The target was a TetR/AcrR family transcriptional regulator C-terminal domain-containing protein from Lactobacillaceae.

Target sequence, possibly a single domain: MKDYRYPDDLDKEIAAFFEFSAEQGEAYDRITVSAGDSSYTGIRREMINEVMHKTWGQSPSFNLMSDWQKQVLFTFVESTGLDIYRAWVLSDKKEPLEQVIKQAQSLMTGGIK

Starting nanobody, numbered sequentially along the chain: QVKLQESGGGLVQPGGSLRLSCASSVPVSSLLLTGWYRQAPGKQRELVAGILRKGLTLYADSVKGRFTISRDDAKNTVFLQMNSLTTEDTAVYYCNALDYEDYDLYNYWGQGTQVTVSS

In silico complex, binder last:
């Protein structure tokens, strides 16, 4: 039986994901809001992979994770992190990015088993 | 209407290199995403590489480290440098552009260029 643990800097890496996403500009945002179109699924997956590489891929804690732990984290970010970012874009970015990050951190680290 | 024309395909031996070009009828700097897909016989078309308007590059895992996408805004051209080619890279390569018009996203495709890697 394996004991699943996530790195202590997960809050920092969640923030890095949102900060990196927000820096990419309108093209990135337009692609994220096209969530229901299957022709863009591959592009969105590769965008998430690139974001994760540039944020998590440089973390010592992430690089010590098992392959399964990395897979779970990627799946969670792809399914939840991007959708939170997408919801923020659809809201016309009304909330300050800092608040979006804090809310995401609370849900992703506080409610995740 | 965005028109895309590929060139640079051909026959190459394993381990070799090719450079694909895609000329655009509009400034490539105005397009949301430009890039390359490929389709091998009997397989679905798959993303190979893309470059967003602001320069973020995207690569399929199977080509990372071997392929490099770039663009020359003065020439309205996107390039794919393909190094260390294997027979698994044999496919028709399609240039693709994604553009935003009237609150919707539109895809544009080139006619494709054949890349064949064989000894």
């Amino acid at each position: 039986m394996k004991d699943y643990r996530y790195p202590d800097d997960l809050d920092k890496e969640i923030a890095a994901f949102f900060e990196f996403s927000a820096e990419q500009g309108e093209a990135y945002d337009r692609i994220t809001v096209s969530a229901g179109d299957s022709s863009y699924t591959g592009i969105r997956r590769e965008m998430i992979n690139e974001v994760m590489h540039k944020t998590w891929g440089q973390s010592p804690s992430f690089n010590l994770m098992s392959d399964w732990q990395k897979q779970v984290l990627f799946t969670f970010v792809e399914s939840t992190g991007l959708d939170i970012y997408r919801a923020w874009v659809l809201s016309d970015k009304k909330e300050p990015l800092e608040q979006v990050i804090k809310q995401a951190q609370s849900l992703m680290t506080g409610g995740i088993k | 209407q965005v028109k895309l024309q590929e060139s640079g395909g051909g026959l190459v031996q394993p381990g070799g290199s090719l450079r694909l070009s895609c000329a655009s009828s509009v400034p490539v700097s105005s397009l949301l995403l430009t890039g390359w897909y490929r389709q091998a016989p009997g397989k679905q078309r798959e993303l190979v590489a893309g470059i967003l308007r602001k320069g973020l590059t995207l690569y399929a895992d199977s080509v990372k480290g071997r392929f490099t996408i770039s663009r020359d805004d003065a020439k309205n051209t996107v390039f794919l440098q393909m190094n260390s080619l294997t027979t698994e890279d044999t496919a028709v390569y399609y240039c693709n552009a994604l553009d935003y018009e009237d609150y919707d996203l539109y895809n544009y495709w080139g006619q494709g260029t054949q890349v064949t890697v064989s000894s």

All structures and effects on binding described here are a model's predictions, presumably reasonable estimates but not measurements.

## Mutant 1: L98→G

L98→G, in CDR3, gave a poorer predicted binder than the starting design, which remained the baseline. The leucine had rested against target Y40, and the mutant could not be placed reliably on the target. Glycine has no side chain and adds flexibility, so it probably left the tyrosine ring less well covered.

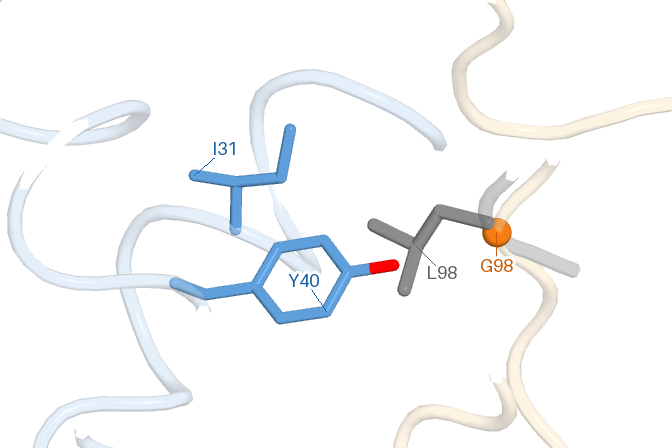
L98→G near target I31 and Y40, with the old side chain in gray, the new residue in orange and target residues in blue. Throughout, dashed lines are the polar contacts of just the one model drawn; the text counts only contacts that most of the models share.

## Mutant 2: L98→F

L98→F produced a predicted loss and was not kept. Phenylalanine preserved the nonpolar character of the leucine beside target Y40, yet the binding arrangement became uncertain. Hydrophobicity alone was evidently insufficient, perhaps because a broad, rigid ring did not fit the space.

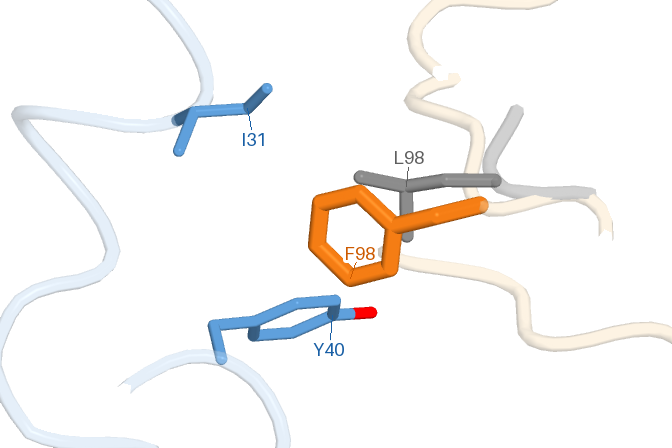
L98→F superimposed on the baseline complex, with target I31 and Y40.

## Mutant 3: L32→F

The CDR1 substitution L32→F made a poorer predicted binder. In the baseline, the leucine lay against A27 and R30 on a target helix, whereas the mutant had no well-defined binding mode. The larger ring may have sat less comfortably against that surface.

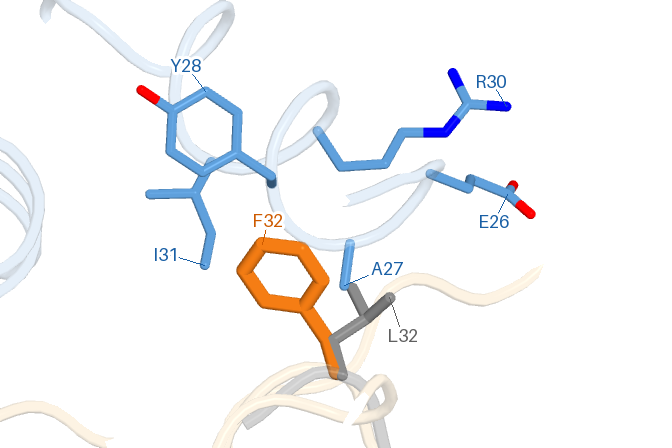
L32→F overlaid on the baseline complex, with target E26, A27, Y28, R30 and I31.

## Mutant 4: L32→G

L32→G also resulted in a predicted loss. It removed the side chain that had met target A27 and R30, and no dependable complex emerged. With both a larger and a smaller residue faring worse, leucine appeared well sized for this site.

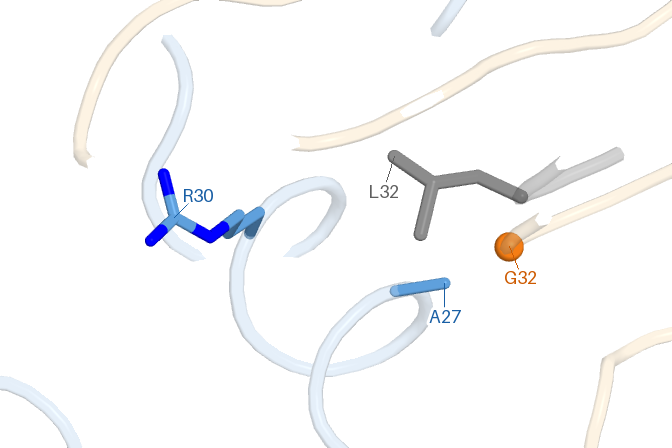
L32→G beside target A27 and R30.

## Mutant 5: L32→Y/T57→H/Y100→R

L32→Y/T57→H/Y100→R was a poorer predicted binder, and its position on the target was unresolved. Binder L32 had contacted target A27 and R30, T57 in CDR2 had only grazed E50, and Y100 in CDR3 had lain against R30. Extra bulk at 32 or a positive charge facing R30 could have been unfavorable, but the effects could not be separated.

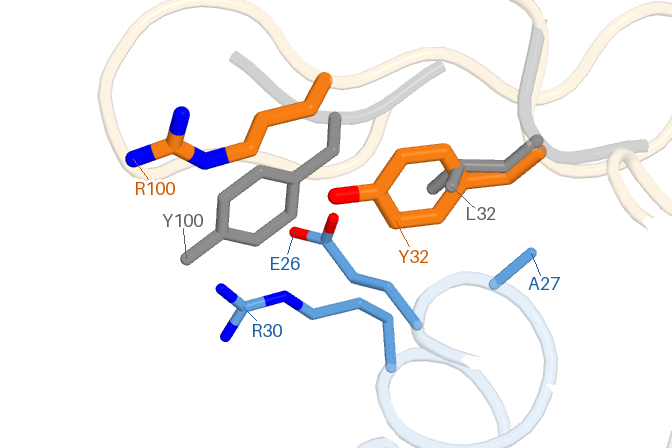
L32→Y and Y100→R superimposed on the baseline complex, with target E26, A27 and R30.

## Mutant 6: K54→R/L98→I/Y100→R

A predicted loss followed K54→R/L98→I/Y100→R, again without a trustworthy complex. Binder K54, in CDR2, had touched target Q24 and G25, while L98 had met Y40 and Y100 had met R30. The first two substitutions conserved charge and hydrophobicity, respectively. Repulsion between the new R100 and target R30 was plausible, although Y100→R was never tested alone.

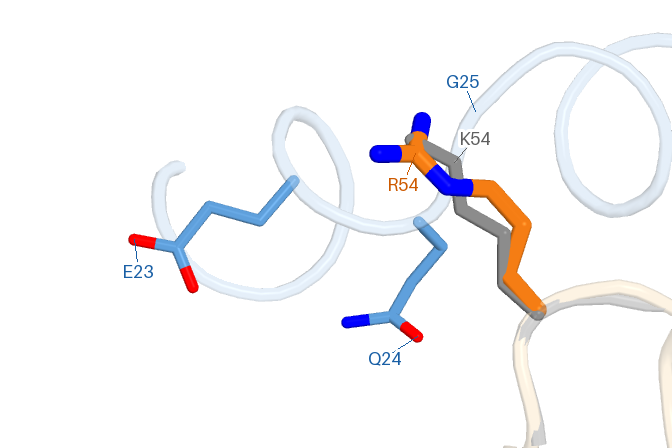
Binder K54→R near target E23, Q24 and G25.

## Mutant 7: L98→K

L98→K yielded a poorer predicted binder that the model could not position with confidence. Lysine put a charge where leucine had made a nonpolar contact with target Y40, and partly burying that charge would probably be costly. The starting design was still the baseline.

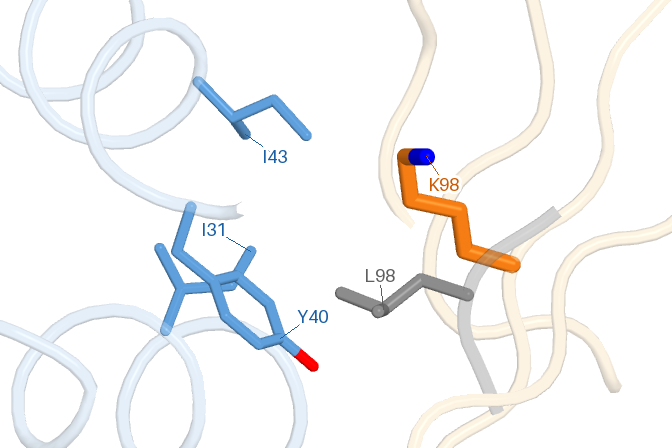
L98→K with target I31, Y40 and I43.

## Mutant 8: N107→M

N107→M, in CDR3, gave a predicted gain and became the new baseline. The asparagine had formed a hydrogen bond with target Y40, and the methionine packed against that residue instead. A flexible, nonpolar side chain probably offered more here because an exposed hydrogen bond must compete with water, whereas covering an aromatic ring is generally favorable.

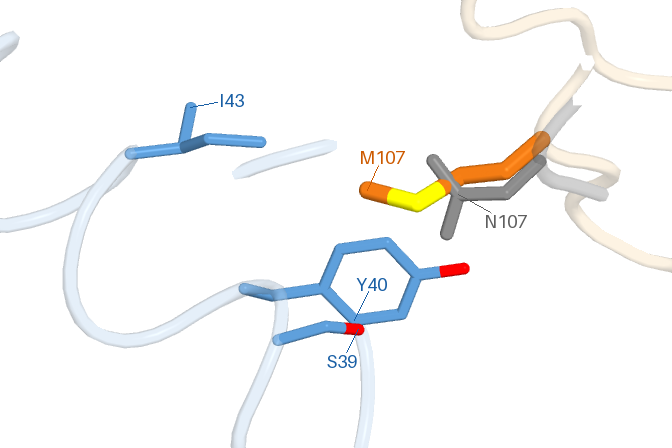
N107→M with target S39, Y40 and I43.

## Mutant 9: L33→Y/L56→I

L33→Y/L56→I was a poorer predicted binder than mutant 8 and lacked a reliable binding mode. Binder L33, in CDR1, had contacted target I43, and L56, in CDR2, had reached F20, Q24 and E50. Tyrosine brought a polar hydroxyl toward a nonpolar partner, while isoleucine moved the side-chain branch closer to the backbone. Either might have disturbed the fit.

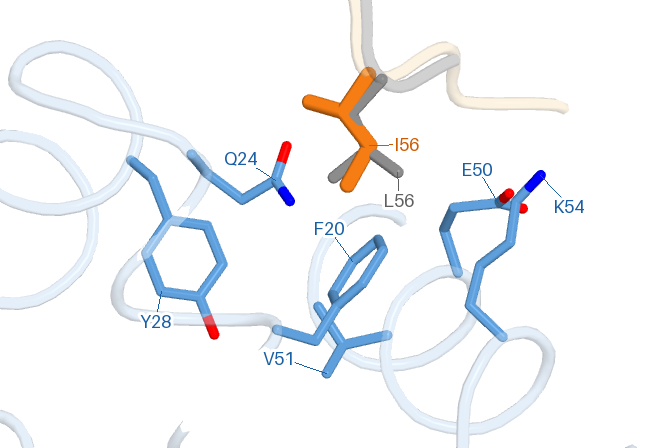
L56→I among target F20, Q24, Y28, E50, V51 and K54.

## Mutant 10: K54→Y/Y100→I/L105→I

K54→Y/Y100→I/L105→I caused a large predicted loss, leaving the complex poorly defined. In the baseline, binder K54 had met target Q24 and G25, Y100 had both packed against and hydrogen-bonded to R30, and L105 in CDR3 had touched Y40. Isoleucine at 100 could not supply that side-chain hydrogen bond, but this mutant alone did not show which substitution mattered.

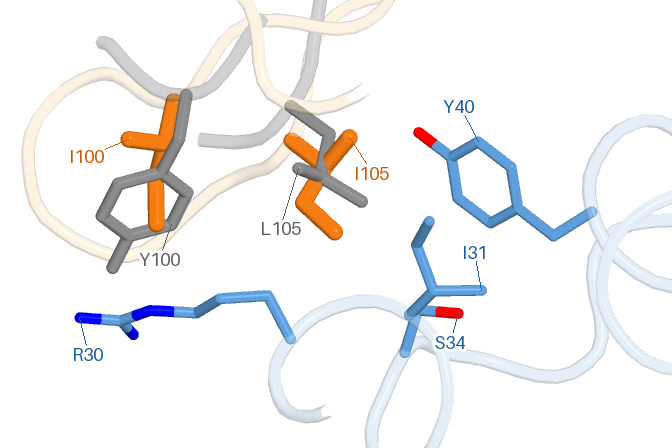
L105→I and Y100→I with target R30, I31, S34 and Y40.

## Mutant 11: Y100→I

On its own, Y100→I made a much poorer predicted binder, with no credible placement on the target. It was therefore sufficient to cause a loss like that of mutant 10. This baseline seemed to depend on the tyrosine's contact with target R30, through its ring, its hydrogen bond or both.

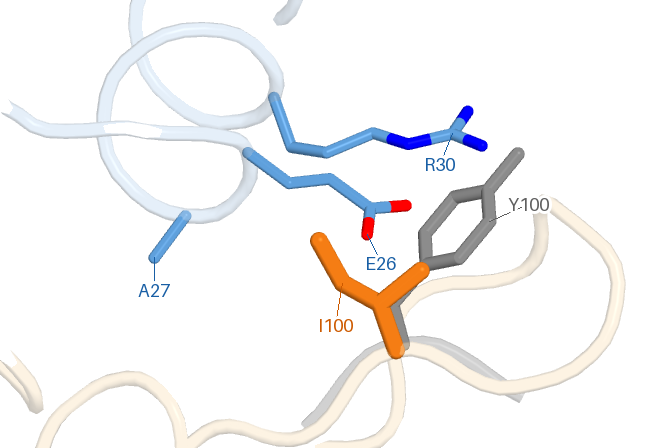
Y100→I near target E26, A27 and R30.

## Mutant 12: Y100→W

Y100→W left predicted binding about the same and was not adopted. Tryptophan remained against target R30 but did not reproduce the hydrogen bond. That bond thus appeared dispensable, at least when a broad aromatic face was available to lie along the arginine.

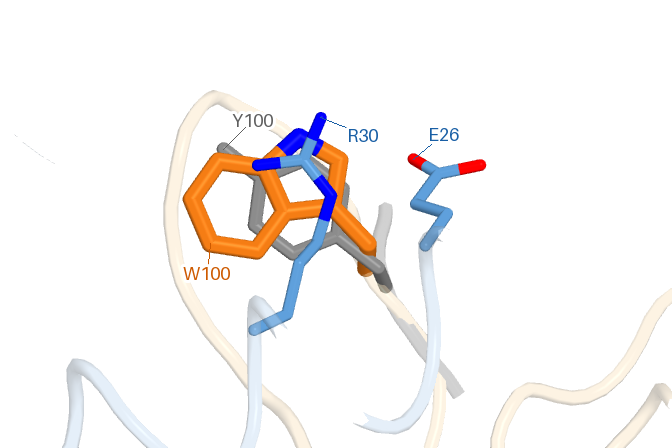
Y100→W beside target E26 and R30.

## Mutant 13: M107→E

M107→E brought a large predicted loss, and the binding arrangement became unreliable. Glutamate is similar in length to methionine, but it replaced a nonpolar contact with target Y40 with a strongly hydrated negative charge. Together with mutant 8, this suggested that the site favored a hydrophobic side chain.

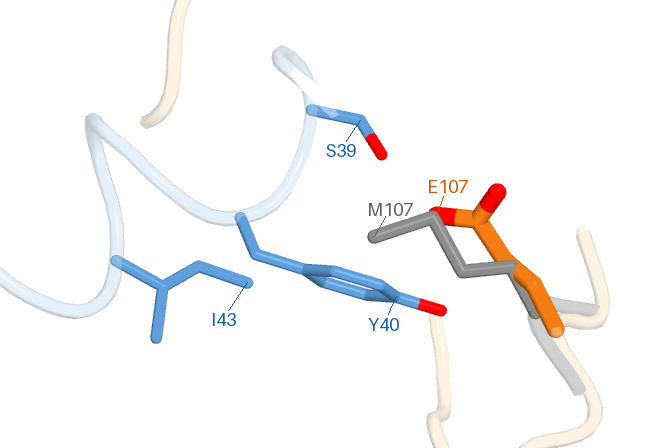
M107→E overlaid on the baseline complex, with target S39, Y40 and I43.

## Mutant 14: L33→F/Y103→R

L33→F/Y103→R was a better predicted binder and replaced mutant 8 as the baseline. Phenylalanine maintained the contact with target I43, and binder L105 gained one with R30. Position 103, in CDR3, had no persistent target contact before or after. Fuller coverage of I43 by the ring was a plausible explanation, although an indirect effect of R103 on the loop could not be excluded.

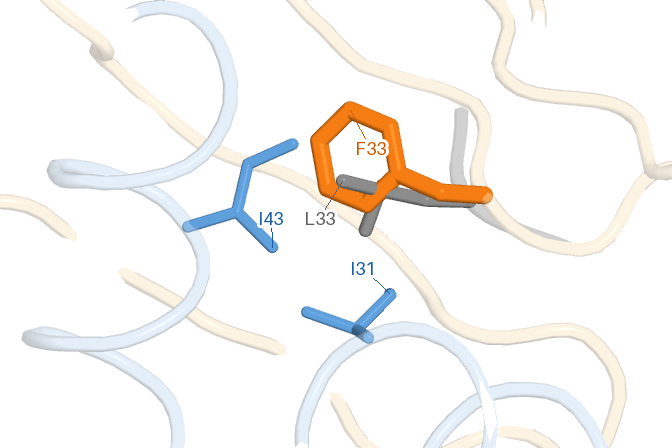
L33→F with target I31 and I43.

## Mutant 15: Y100→I/D104→E

Predicted binding was essentially unchanged by Y100→I/D104→E, and mutant 14 remained the baseline. I100 stayed against target R30 without the tyrosine's hydrogen bond, and neither acidic residue at 104, in CDR3, engaged the target consistently. Binder L52 gained a contact with A27, and R103 formed a backbone hydrogen bond with R30.

The contrast with mutant 11 showed that the effect of Y100→I depended on its surroundings. F33, R103 or E104 may have compensated for the missing ring.

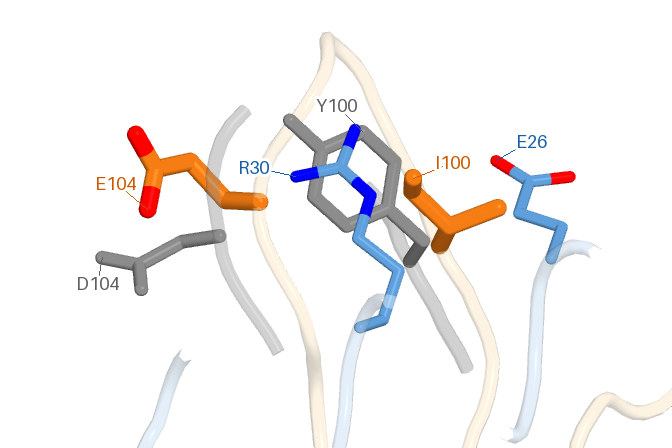
Y100→I and D104→E, with target E26 and R30.

## Mutant 16: R53→S/L98→V/Y100→I

R53→S/L98→V/Y100→I produced a predicted gain, and all three substitutions entered the baseline. Position 53, in CDR2, gave up its salt bridge with target E26, and the serine only brushed A27. V98 retained the leucine's contact with Y40 but not that with I31, while I100 lay against R30 without a hydrogen bond. Meanwhile, binder L52 reached A27 and L105 reached I31.

The smaller side chains may have let neighboring leucines settle closer to the target, outweighing the lost polar interactions. No single substitution could be credited.

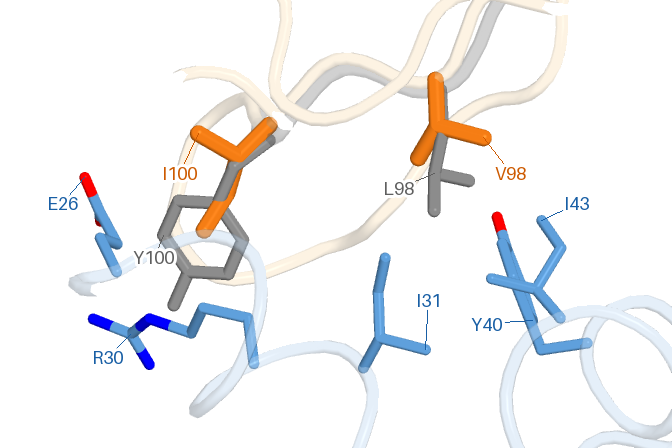
L98→V and Y100→I with target E26, R30, I31, Y40 and I43.

## Mutant 17: L32→F

Introduced into mutant 16, L32→F gave a poorer predicted binder and was not retained. Phenylalanine contacted target E26, A27 and R30, just as leucine had, but binder L52 lost its contact with A27. The ring may have displaced this neighbor, consistent with the poor fit inferred for mutant 3.

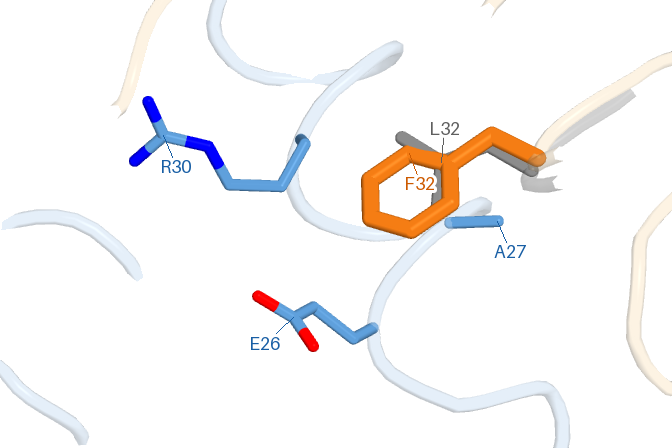
L32→F against target E26, A27 and R30.

## Mutant 18: F33→I/L58→F/M107→P

F33→I/L58→F/M107→P led to a large predicted loss. I33 kept target I43 and added I31. In CDR2, F58 kept E46 and M47 but exchanged E50 for I43. Where methionine had covered S39 and Y40, proline made only marginal contact with Y40.

Elsewhere, binder L105 lost R30 and I31, and I100 traded its packing against R30 for a backbone hydrogen bond to it and a contact with E26. Binder L56 also reached target K54. The loosening of CDR3, possibly caused by the rigid proline, may have outweighed the new contacts, though the substitutions were not tested separately.

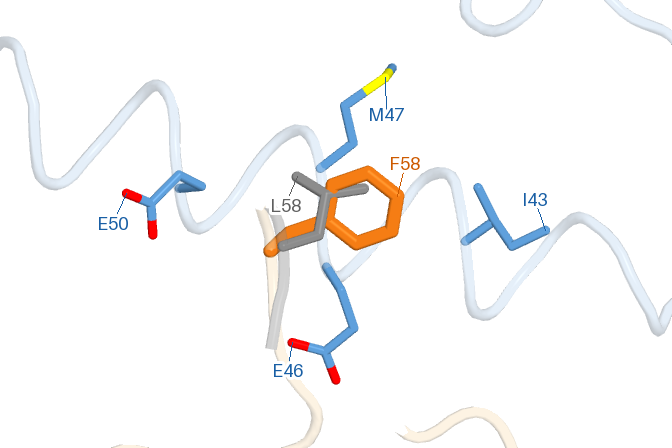
L58→F with target I43, E46, M47 and E50.

## Mutant 19: L32→S/F33→L/V98→L

L32→S/F33→L/V98→L was a much poorer predicted binder. Serine retained target A27 but lost the leucine's contacts with E26 and R30. L33 still met I43, L98 touched I31 and I43 as well as Y40, and binder I100 gained E26. The added contacts evidently did not compensate. Reduced coverage at 32 would agree with mutant 4, but the two reversions may also have contributed.

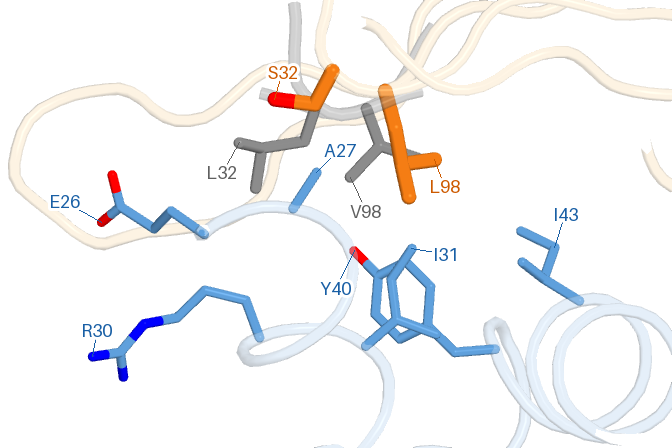
V98→L and L32→S with target E26, A27, R30, I31, Y40 and I43.

## Final design and target preferences

Mutant 16 was the best design overall, carrying L33→F/R53→S/L98→V/Y100→I/Y103→R/N107→M relative to the start. It was a far better predicted binder than the starting nanobody, although confidence in its modelled interface was only moderate.

Final sequence: QVKLQESGGGLVQPGGSLRLSCASSVPVSSLLFTGWYRQAPGKQRELVAGILSKGLTLYADSVKGRFTISRDDAKNTVFLQMNSLTTEDTAVYYCNAVDIEDRDLYMYWGQGTQVTVSS

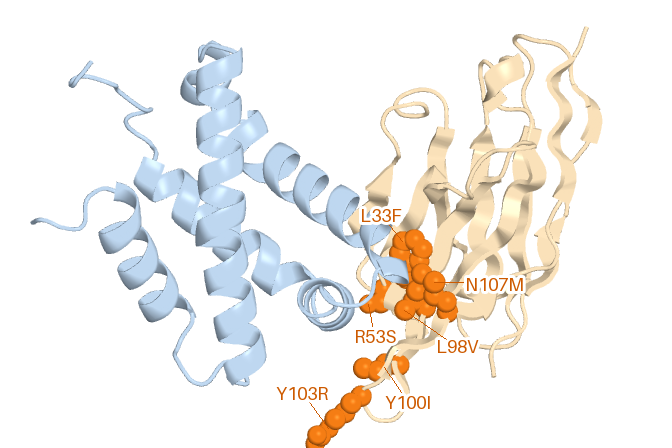
The final complex, with the target in pale blue, the binder in pale orange and side chains that differ from the start as orange spheres.

The predictions favored well-fitted nonpolar side chains across a largely helical target surface. Around target Y40, these were methionine at binder position 107, a modest aliphatic residue at 98 (valine in the final design) and L105, which also reached R30 and I31. Target I43 was met by F33, a substitution that gained only as part of a pair. Target E26, A27 and R30 were best served by leucine at 32. Position 100 needed to lie against R30, using an aromatic ring in the earlier background and accepting isoleucine only alongside other substitutions.

Binder L47, L52, K54, L56 and L58 completed the interface, together covering target F20, Q24, A27, Y28, I43, E46, M47 and E50. None was varied alone, so their preferences remained open, as did the effect of framework D61 lying near the like-charged target E46.

The predictions disfavored glycine or phenylalanine at 32 and 98, lysine at 98 and glutamate at 107. Arginine at 100 and proline at 107 appeared only in combinations with predicted losses. Overall, they favored close hydrophobic packing over preserving the salt bridge to target E26 or the hydrogen bonds to R30 and Y40.